Interviewer: Which surface does this minibinder cover? The target is a glycosyltransferase subfamily 4-like N-terminal domain-containing protein from the Parcubacteria group.

Target sequence: MKIAIFHDYFRVMGGAEKLVLIMAKNLNADIVTSEINPEILKDEEFKDINIIPLGKLSKFSHLLPNICMKRFSKCDFSNKYKLFIFSGNFSIYAAEKHKPNIWYCHTPLRGLYDLKNEK

Starting binder, 94 residues: MLLEKLLKEFEKEYGVDAELFFTSDSDSNDATITVEIKIPKDKDGKKYYSFMFKAMWYDGDPGDPDNIYDDPEFPKVFLKVAKIAVEEFKKKLQ

Predicted complex (target, then binder):
């Protein structure tokens, strides 16, 4: 099955980015992302993974949410893949055009004592 | 259905509680599946960490190849994703 994982962006290698890499390797999935820092692509962990950036690396982080939302809303990979996985809060703007899909809310909600939703 | 069977096996294997919710929007052709996975923090299960997965599928009749209930591969992929997420989260707790 052809699977694509849509992740907000790869500017640094945090926990969410590492999880996306693990998923891509286990599922033999391609990665679609708004932008990627070229220094990250030098890592050997990426050498066998097809990563598709939607645009160039942004200079200004305060514009990043709007840029991501626009890029994900406009892209169309619906004819190339059979299943879509969304990681992050901006990649889900691709959800209407890319079905069936799975959205992973990778910020765990805590129990009653620790109920503070993260967005 | 295969998804529910695999979720029950996942619960036993990982010591978690997995709850499946079906919703459909009367104003659209889409069906939504929500799976909440709870990882207990205490012995009584009163406190927990929670993961939320949502899935969207084309609303269709039974036997439609786009119908999530009849798809042989979606439940398998979903469970792979859920297993990876829980395993990596449990590593962070240690």
């Amino acid at each position: 099955m052809k699977i694509a994982i849509f992740h907000d962006y790869f500017r640094v290698m945090g926990g969410a980015e590492k999880l996306v890499l693990i998923m891509a390797k286990n599922l033999n999935a391609d990665i679609v992302t708004s932008e990627i820092n070229p220094e990250i692509l030098k890592d050997e962990e990426f050498k066998d993974i097809n990563i598709i950036p939607l645009g160039k690396l942004s200079k200004f982080s305060h514009l990043l949410p709007n840029i991501c939302m626009k890029r994900f809303s406009k892209c169309d990979f619906s004819n190339k893949y059979k299943l879509f996985i969304f990681s992050g809060n901006f990649s889900i703007y691709a959800a209407e055009k890319h079905k069936p899909n799975i959205w992973y809310c990778h910020t765990p909600l805590r129990g009653l004592y620790d109920l503070k939703n993260e967005k | 259905m295969l998804l529910e069977k695999l979720l029950k096996e996942f619960e036993k294997e990982y010591g978690v509680d997995a709850e499946l919710f079906f919703t459909s929007d009367s104003d659209s052709n889409d069906a939504t599946i929500t799976v909440e996975i709870k990882i207990p923090k205490d012995k009584d299960g009163k406190k927990y960490y929670s993961f939320m997965f949502k899935a969207m599928w084309y609303d269709g009749d039974p036997g439609d190849p786009d119908n999530i209930y009849d798809d042989p591969e979606f439940p398998k992929v979903f469970l792979k994703v859920a297993k990876i997420a829980v395993e990596e989260f449990k590593k962070k707790l240690q």

Designer: It covers a sheet edge and a neighboring helix. The binder's third strand pairs with the target's Asn101 to Cys105. Its second helix lies across a largely hydrophobic patch that includes the target's Ile3, Ile22, Met23, Leu83 and Ile102. All structures here are computer models, and the effects on binding are predicted from them rather than measured.

Interviewer: Each variant mutates the best binder so far, the parent. In p.Phe51Leu, the original third-strand residue rests against target Tyr104. Suppose I claim this variant binds better. Do you agree?

Designer: I agree, it is predicted to bind better and becomes the parent. Leucine keeps the Tyr104 contact, so an aromatic ring seems unnecessary here. A smaller hydrophobic group may fit more easily, though the contacts don't show why.

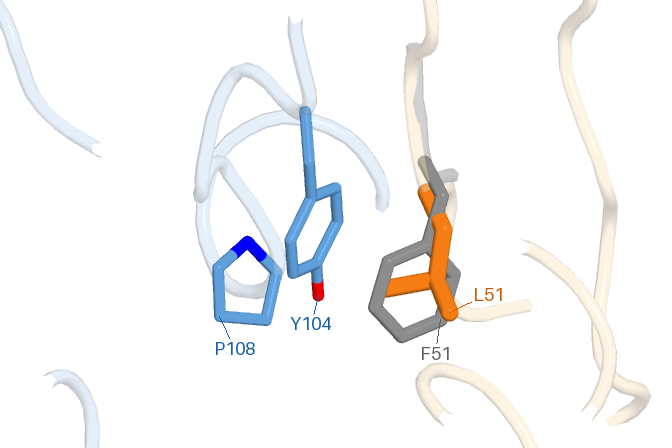
The site of p.Phe51Leu, with the old side chain gray, the new one orange, and target Tyr104 and Pro108 blue. These views use one predicted model apiece and draw its polar contacts as dashes; the discussion ignores those that don't recur across predictions.

Interviewer: Consider p.Met52Pro + p.Val77Thr + p.Phe78Leu. Met52 makes a backbone hydrogen bond with target Cys105. In the helix, Val77 meets target Ile3 and Leu83, and Phe78 meets Ile102. What is the expected outcome?

Designer: Binding is likely much impaired. The binder moves, Pro52 trades Cys105 for target Leu109, and Thr77 loses Ile3, while Leu78 still reaches Ile102. Proline has no amide hydrogen and probably disrupts strand pairing, but the mutations aren't separated here.

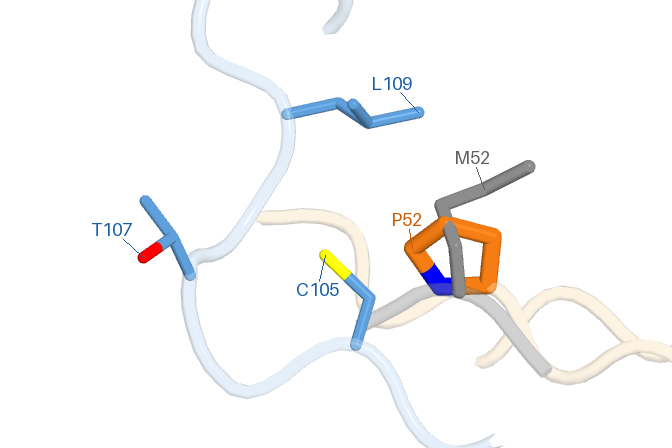
The site of p.Met52Pro, with target Cys105, Thr107 and Leu109.

Interviewer: Take p.Glu36Thr + p.Tyr58Glu + p.Glu73Asp. Glu36 has no lasting target contact, Tyr58 lies against target Lys99 and Pro100, and Glu73 against Met1. Does this help or harm?

Designer: Neither, really, by prediction, so the parent stays. The binder shifts, Thr36 remains off the interface, Asp73 keeps Met1, and Glu58 only grazes Lys99. Placing an acid near a lysine doesn't guarantee a salt bridge.

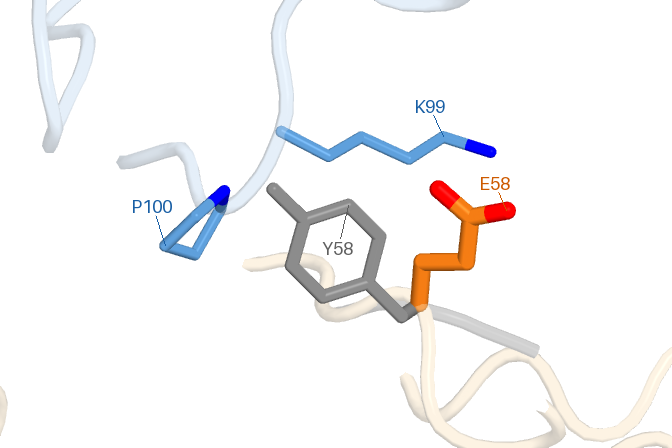
The site of p.Tyr58Glu, with target Lys99 and Pro100.

Interviewer: In p.Lys41Trp + p.Lys54Glu + p.Met56Phe, loop residue Lys41 originally brushes target Leu112. Lys54 leans on target Trp103, and Lys54 and Met56 bond through their backbones to Trp103 and Asn101, respectively. Would you agree this binds better?

Designer: No, it is predicted to bind worse. Those hydrogen bonds survive a change in placement and Phe56 reaches target Lys99, while Trp41 finds no regular partner. The contacts don't explain the decline or single out a mutation.

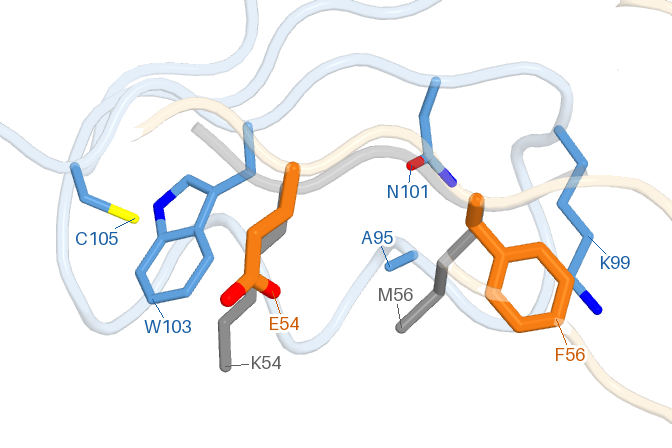
The sites of p.Lys54Glu + p.Met56Phe, with target Ala95, Lys99, Asn101, Trp103 and Cys105.

Interviewer: What do you expect from p.Lys46Asp + p.Trp57Phe + p.Tyr58Gln? Loop residue Lys46 skims target Leu115. At the strand's end, Trp57 meets target Pro100, and Tyr58 meets Lys99 and Pro100.

Designer: Binding is likely improved, and all three carry forward into the new parent. Asp46 has no consistent contact, Phe57 keeps Pro100, and Gln58 keeps Lys99. As the binder resettles, its Asp71 replaces Glu73 against target Met1. Smaller side chains may suit this target loop, but no single mutation can take the credit.

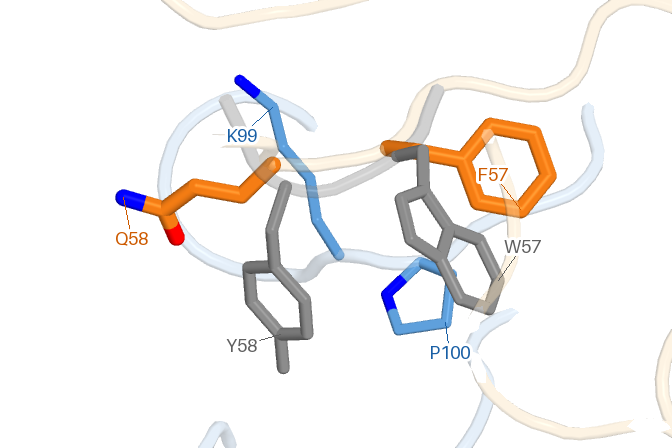
The sites of p.Trp57Phe + p.Tyr58Gln, with target Lys99 and Pro100.

Interviewer: Now p.Met52Pro + p.Phe78Leu + p.Ile84Leu. Met52 pairs with target Cys105, Phe78 touches Ile102, and Ile84 sits against the target helix at Ile22, Met23 and Asn26. Help or harm?

Designer: It harms predicted binding severely. Both leucines keep their partners, but the binder is displaced and Pro52 again loses the Cys105 hydrogen bond. Broken pairing is plausible, although both proline variants also remove the ring at 78.

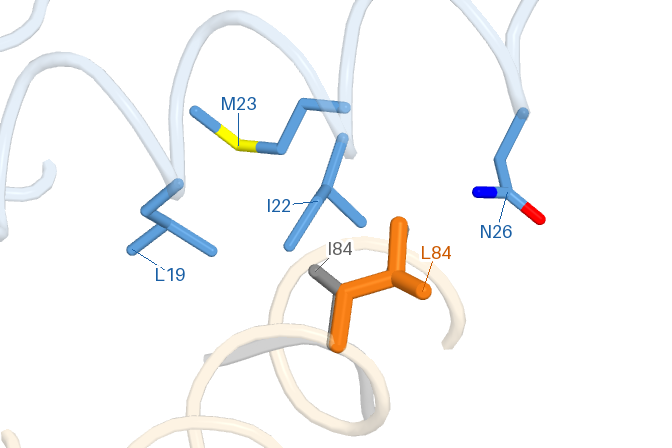
The site of p.Ile84Leu, with target Leu19, Ile22, Met23 and Asn26.

Interviewer: For p.Lys47Ala + p.Ala55Gln + p.Val77Ala, Lys47 starts out grazing target Glu118 and Lys119, and Ala55 grazing Asn101 and Ile102. Val77 covers target Ile3 and Leu83. I claim tighter binding. Agreed?

Designer: I disagree; the models favor the parent. The binder shifts, Ala47 loses touch, Gln55 makes only glancing contacts, and Ala77 hardly reaches Leu83. Alanine may underfill the hydrophobic patch, or glutamine may crowd the strand.

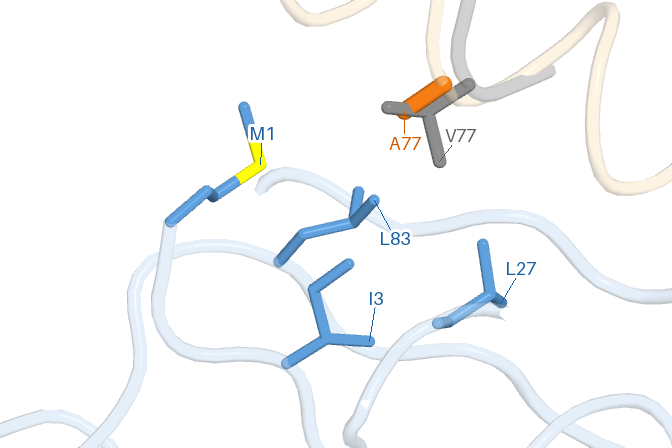
The site of p.Val77Ala, with target Met1, Ile3, Leu27 and Leu83.

Interviewer: Give me the forecast for p.Lys54Gln. In this parent, Lys54 bonds to the backbone of target Trp103 and touches Cys105.

Designer: Binding is likely comparable, so lysine stays. Glutamine loses the Cys105 contact but preserves the hydrogen bond, suggesting that the backbone matters more here than the positive charge.

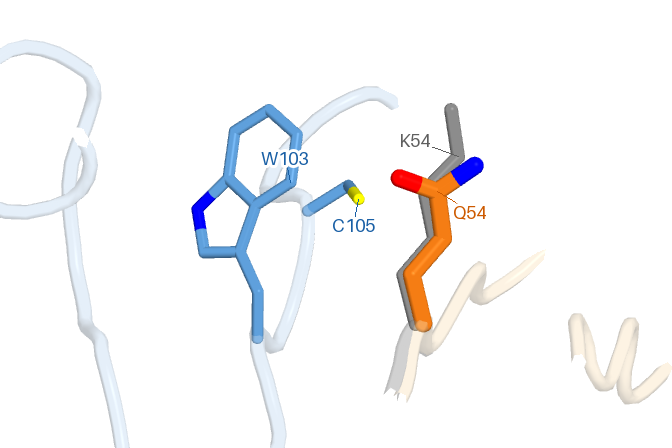
The site of p.Lys54Gln, with target Trp103 and Cys105.

Interviewer: In p.Phe78Ile, the ring being replaced lies against target Ile102. Plainly, does that help or harm?

Designer: It harms, and the predicted loss is large. Ile78 still touches Ile102, but the binder moves and its Phe74 leaves that residue for target Met1 and Pro100. The broad ring probably supports the helix's position in a way a branched side chain cannot. Leucine here may likewise have contributed to the earlier losses.

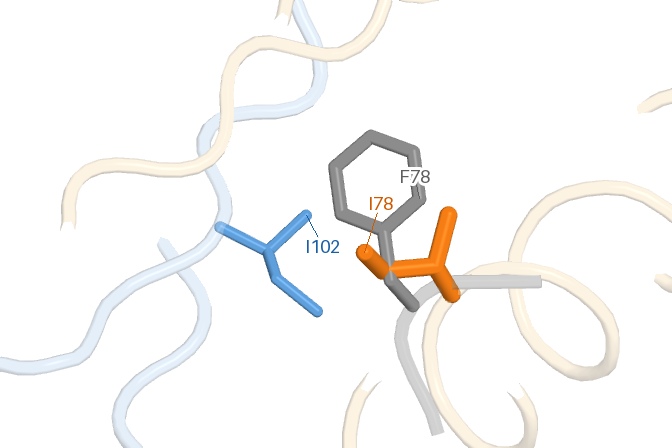
The site of p.Phe78Ile, with target Ile102.

Interviewer: Then p.Phe78Tyr, at the same contact with target Ile102. Agree or disagree that it beats the parent?

Designer: Disagree; predicted binding is worse, though less so than with isoleucine. The Ile102 contact persists while the binder shifts. Keeping the ring probably preserves some fit, but the hydroxyl may be awkward in hydrophobic surroundings.

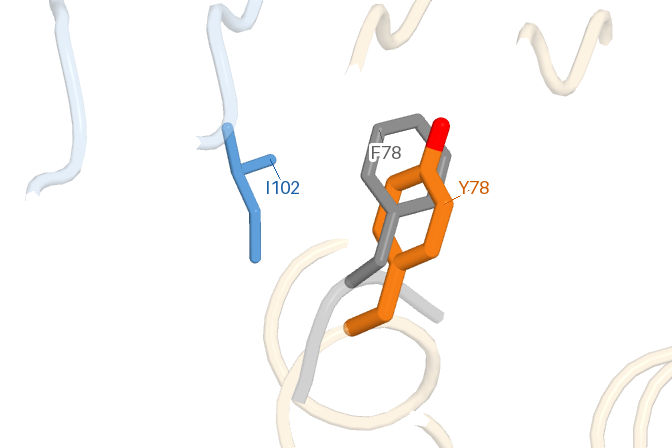
The site of p.Phe78Tyr, with target Ile102.

Interviewer: What is expected of p.Met56Thr? Met56 touches target Lys99 and Asn101, and its backbone hydrogen-bonds to Asn101.

Designer: Likely much the same binding, and the parent stands. With some repositioning, threonine keeps Lys99 and the backbone pairing but loses other bonding and packing with Asn101. Those extras appear dispensable.

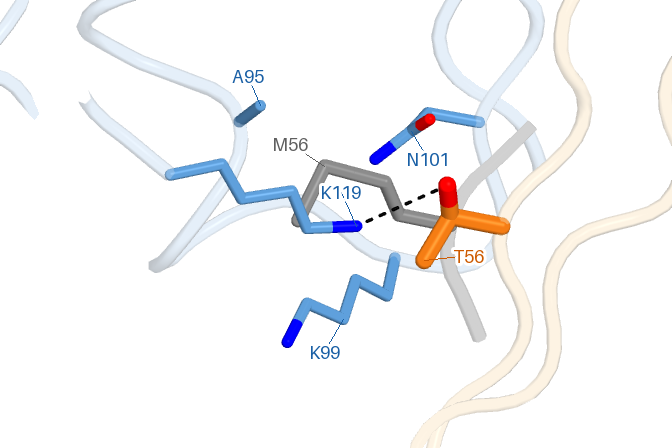
The site of p.Met56Thr, with target Ala95, Lys99, Asn101 and Lys119.

Interviewer: Does p.Val77Thr alone help or harm? The valine contacts target Ile3 and Leu83.

Designer: Neither, in the models. Threonine loses Ile3 but holds Leu83. Its valine-like shape probably suffices, which also makes it an unlikely main cause of the earlier large drop.

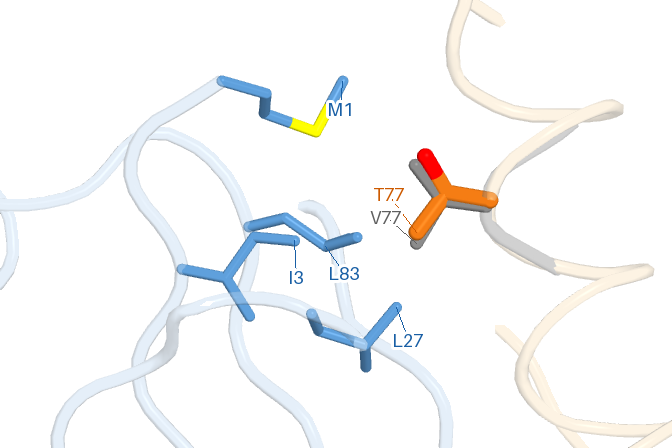
The site of p.Val77Thr, with target Met1, Ile3, Leu27 and Leu83.

Interviewer: In p.Lys38Arg, the second-strand lysine has no regular target partner. Say I call this an improvement.

Designer: I disagree; predicted binding is about equal. Arginine finds no partner either, as one might expect when the charge is conserved away from the interface.

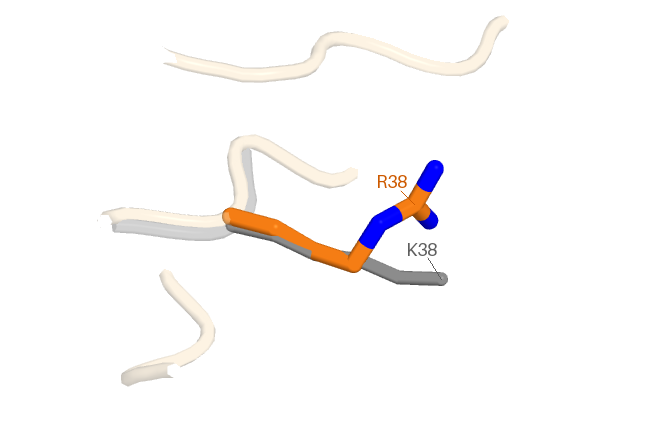
The site of p.Lys38Arg, with no target residue near enough to draw.

Interviewer: What is the outlook for p.Ala55Pro? The alanine lightly touches target Asn101 and Ile102.

Designer: Binding is likely far weaker. Proline keeps those light contacts, but the binder shifts, its Asp30 loses a salt bridge with target Lys99, and Leu51 leaves Tyr104. Proline probably distorts the pairing strand, with effects well beyond its own position.

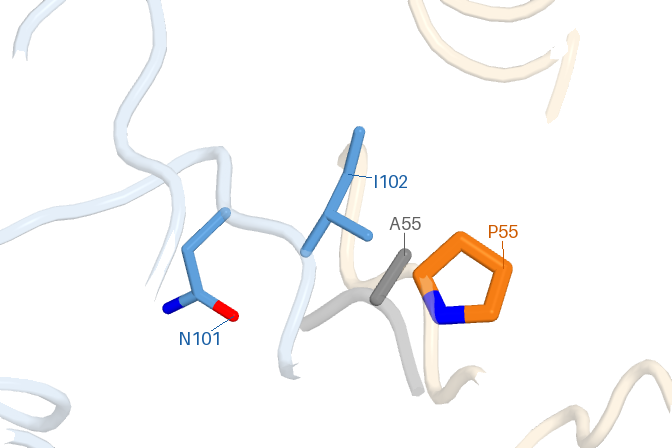
The site of p.Ala55Pro, with target Asn101 and Ile102.

Interviewer: Consider p.Asp42Asn + p.Phe57Val + p.Phe74Val. Asp42 is in a loop off the interface, Phe57 meets target Pro100, and Phe74 meets Leu83 and Ile102. Helpful or harmful?

Designer: Harmful, by prediction. Asn42 stays out of contact, Val57 loses Pro100, and Val74 only skims target Met1 and Leu83 as the binder moves. Valines probably cannot reach as far as the rings did, though their separate costs are unknown.

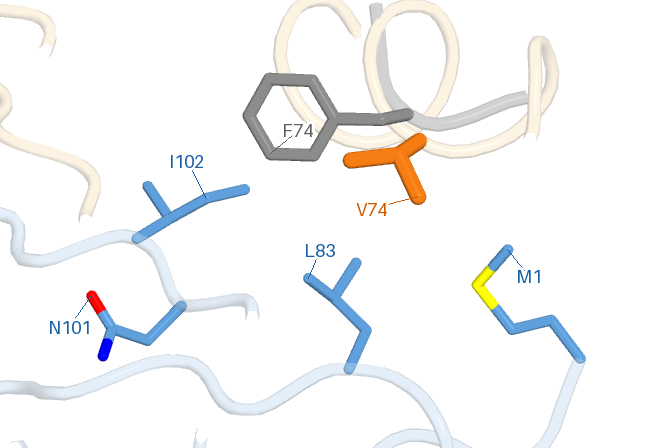
The site of p.Phe74Val, with target Met1, Leu83, Asn101 and Ile102.

Interviewer: In p.Met56Thr + p.Leu79Ile + p.Ile84Leu, Met56 starts against target Lys99 and Asn101, Leu79 has no lasting partner, and Ile84 meets target Ile22, Met23 and Asn26. A better binder, agreed?

Designer: No, it is computed to be about equal. Thr56 keeps the pairing, Ile79 stays off the interface, and Leu84 retains its partners, although a shift takes binder Val81 off target Met23 and Ile102. Position 84 seems to accept either hydrophobic isomer.

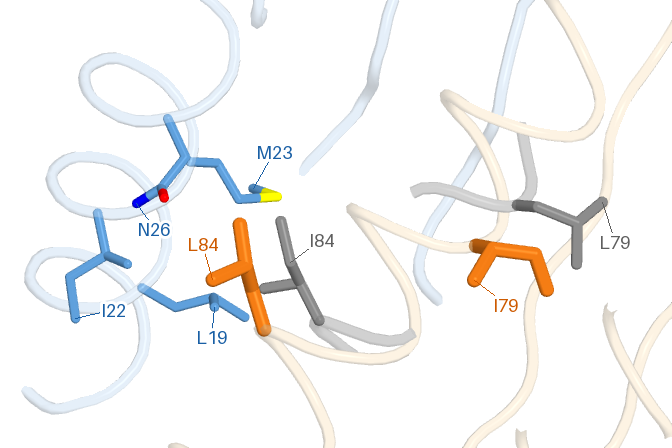
The sites of p.Leu79Ile + p.Ile84Leu, with target Leu19, Ile22, Met23 and Asn26.

Interviewer: And your expectation for p.Asp27Glu + p.Glu36Lys + p.Lys54Gln? Neither Asp27 nor Glu36 holds a target contact, while Lys54 pairs with target Trp103 and touches Cys105.

Designer: Likely comparable binding. Glu27 and Lys36 remain unengaged, and Gln54 keeps both partners this time. Even the charge reversal seems tolerated, probably because it lies outside the interface.

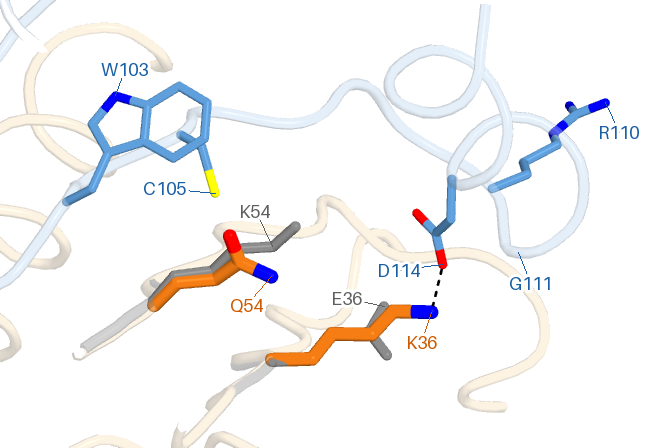
The sites of p.Glu36Lys + p.Lys54Gln, with target Trp103, Cys105, Arg110, Gly111 and Asp114.

Interviewer: Which design comes out best overall?

Designer: The one carrying p.Lys46Asp + p.Phe51Leu + p.Trp57Phe + p.Tyr58Gln. It is predicted to bind far better than the starting design, with a confidently modelled interface.

Final sequence: MLLEKLLKEFEKEYGVDAELFFTSDSDSNDATITVEIKIPKDKDGDKYYSLMFKAMFQDGDPGDPDNIYDDPEFPKVFLKVAKIAVEEFKKKLQ

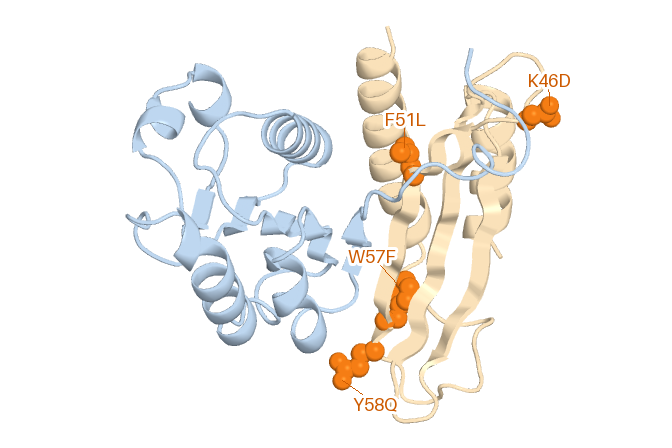
The final complex, with the target pale blue, the binder pale orange, and side chains that differ from the start as orange spheres.

Interviewer: So what does this target want from a binder?

Designer: The predictions favor an intact strand whose backbone at 52, 54 and 56 pairs with target Cys105, Trp103 and Asn101. Side chains there have some freedom, with glutamine tolerated at 54 and threonine at 56. Leucine is preferred to phenylalanine at 51, against target Tyr104. Phe57 and Gln58 beside the target's Lys99 and Pro100 are supported only as a group with Asp46.

On the binder's helix, the models favor phenylalanine at 78 against target Ile102 and, less certainly, at 74. They accept valine or threonine at 77, and isoleucine or leucine at 84. They argue against proline at 55 and probably 52, against isoleucine or tyrosine at 78, and against shrinking several hydrophobic contacts together.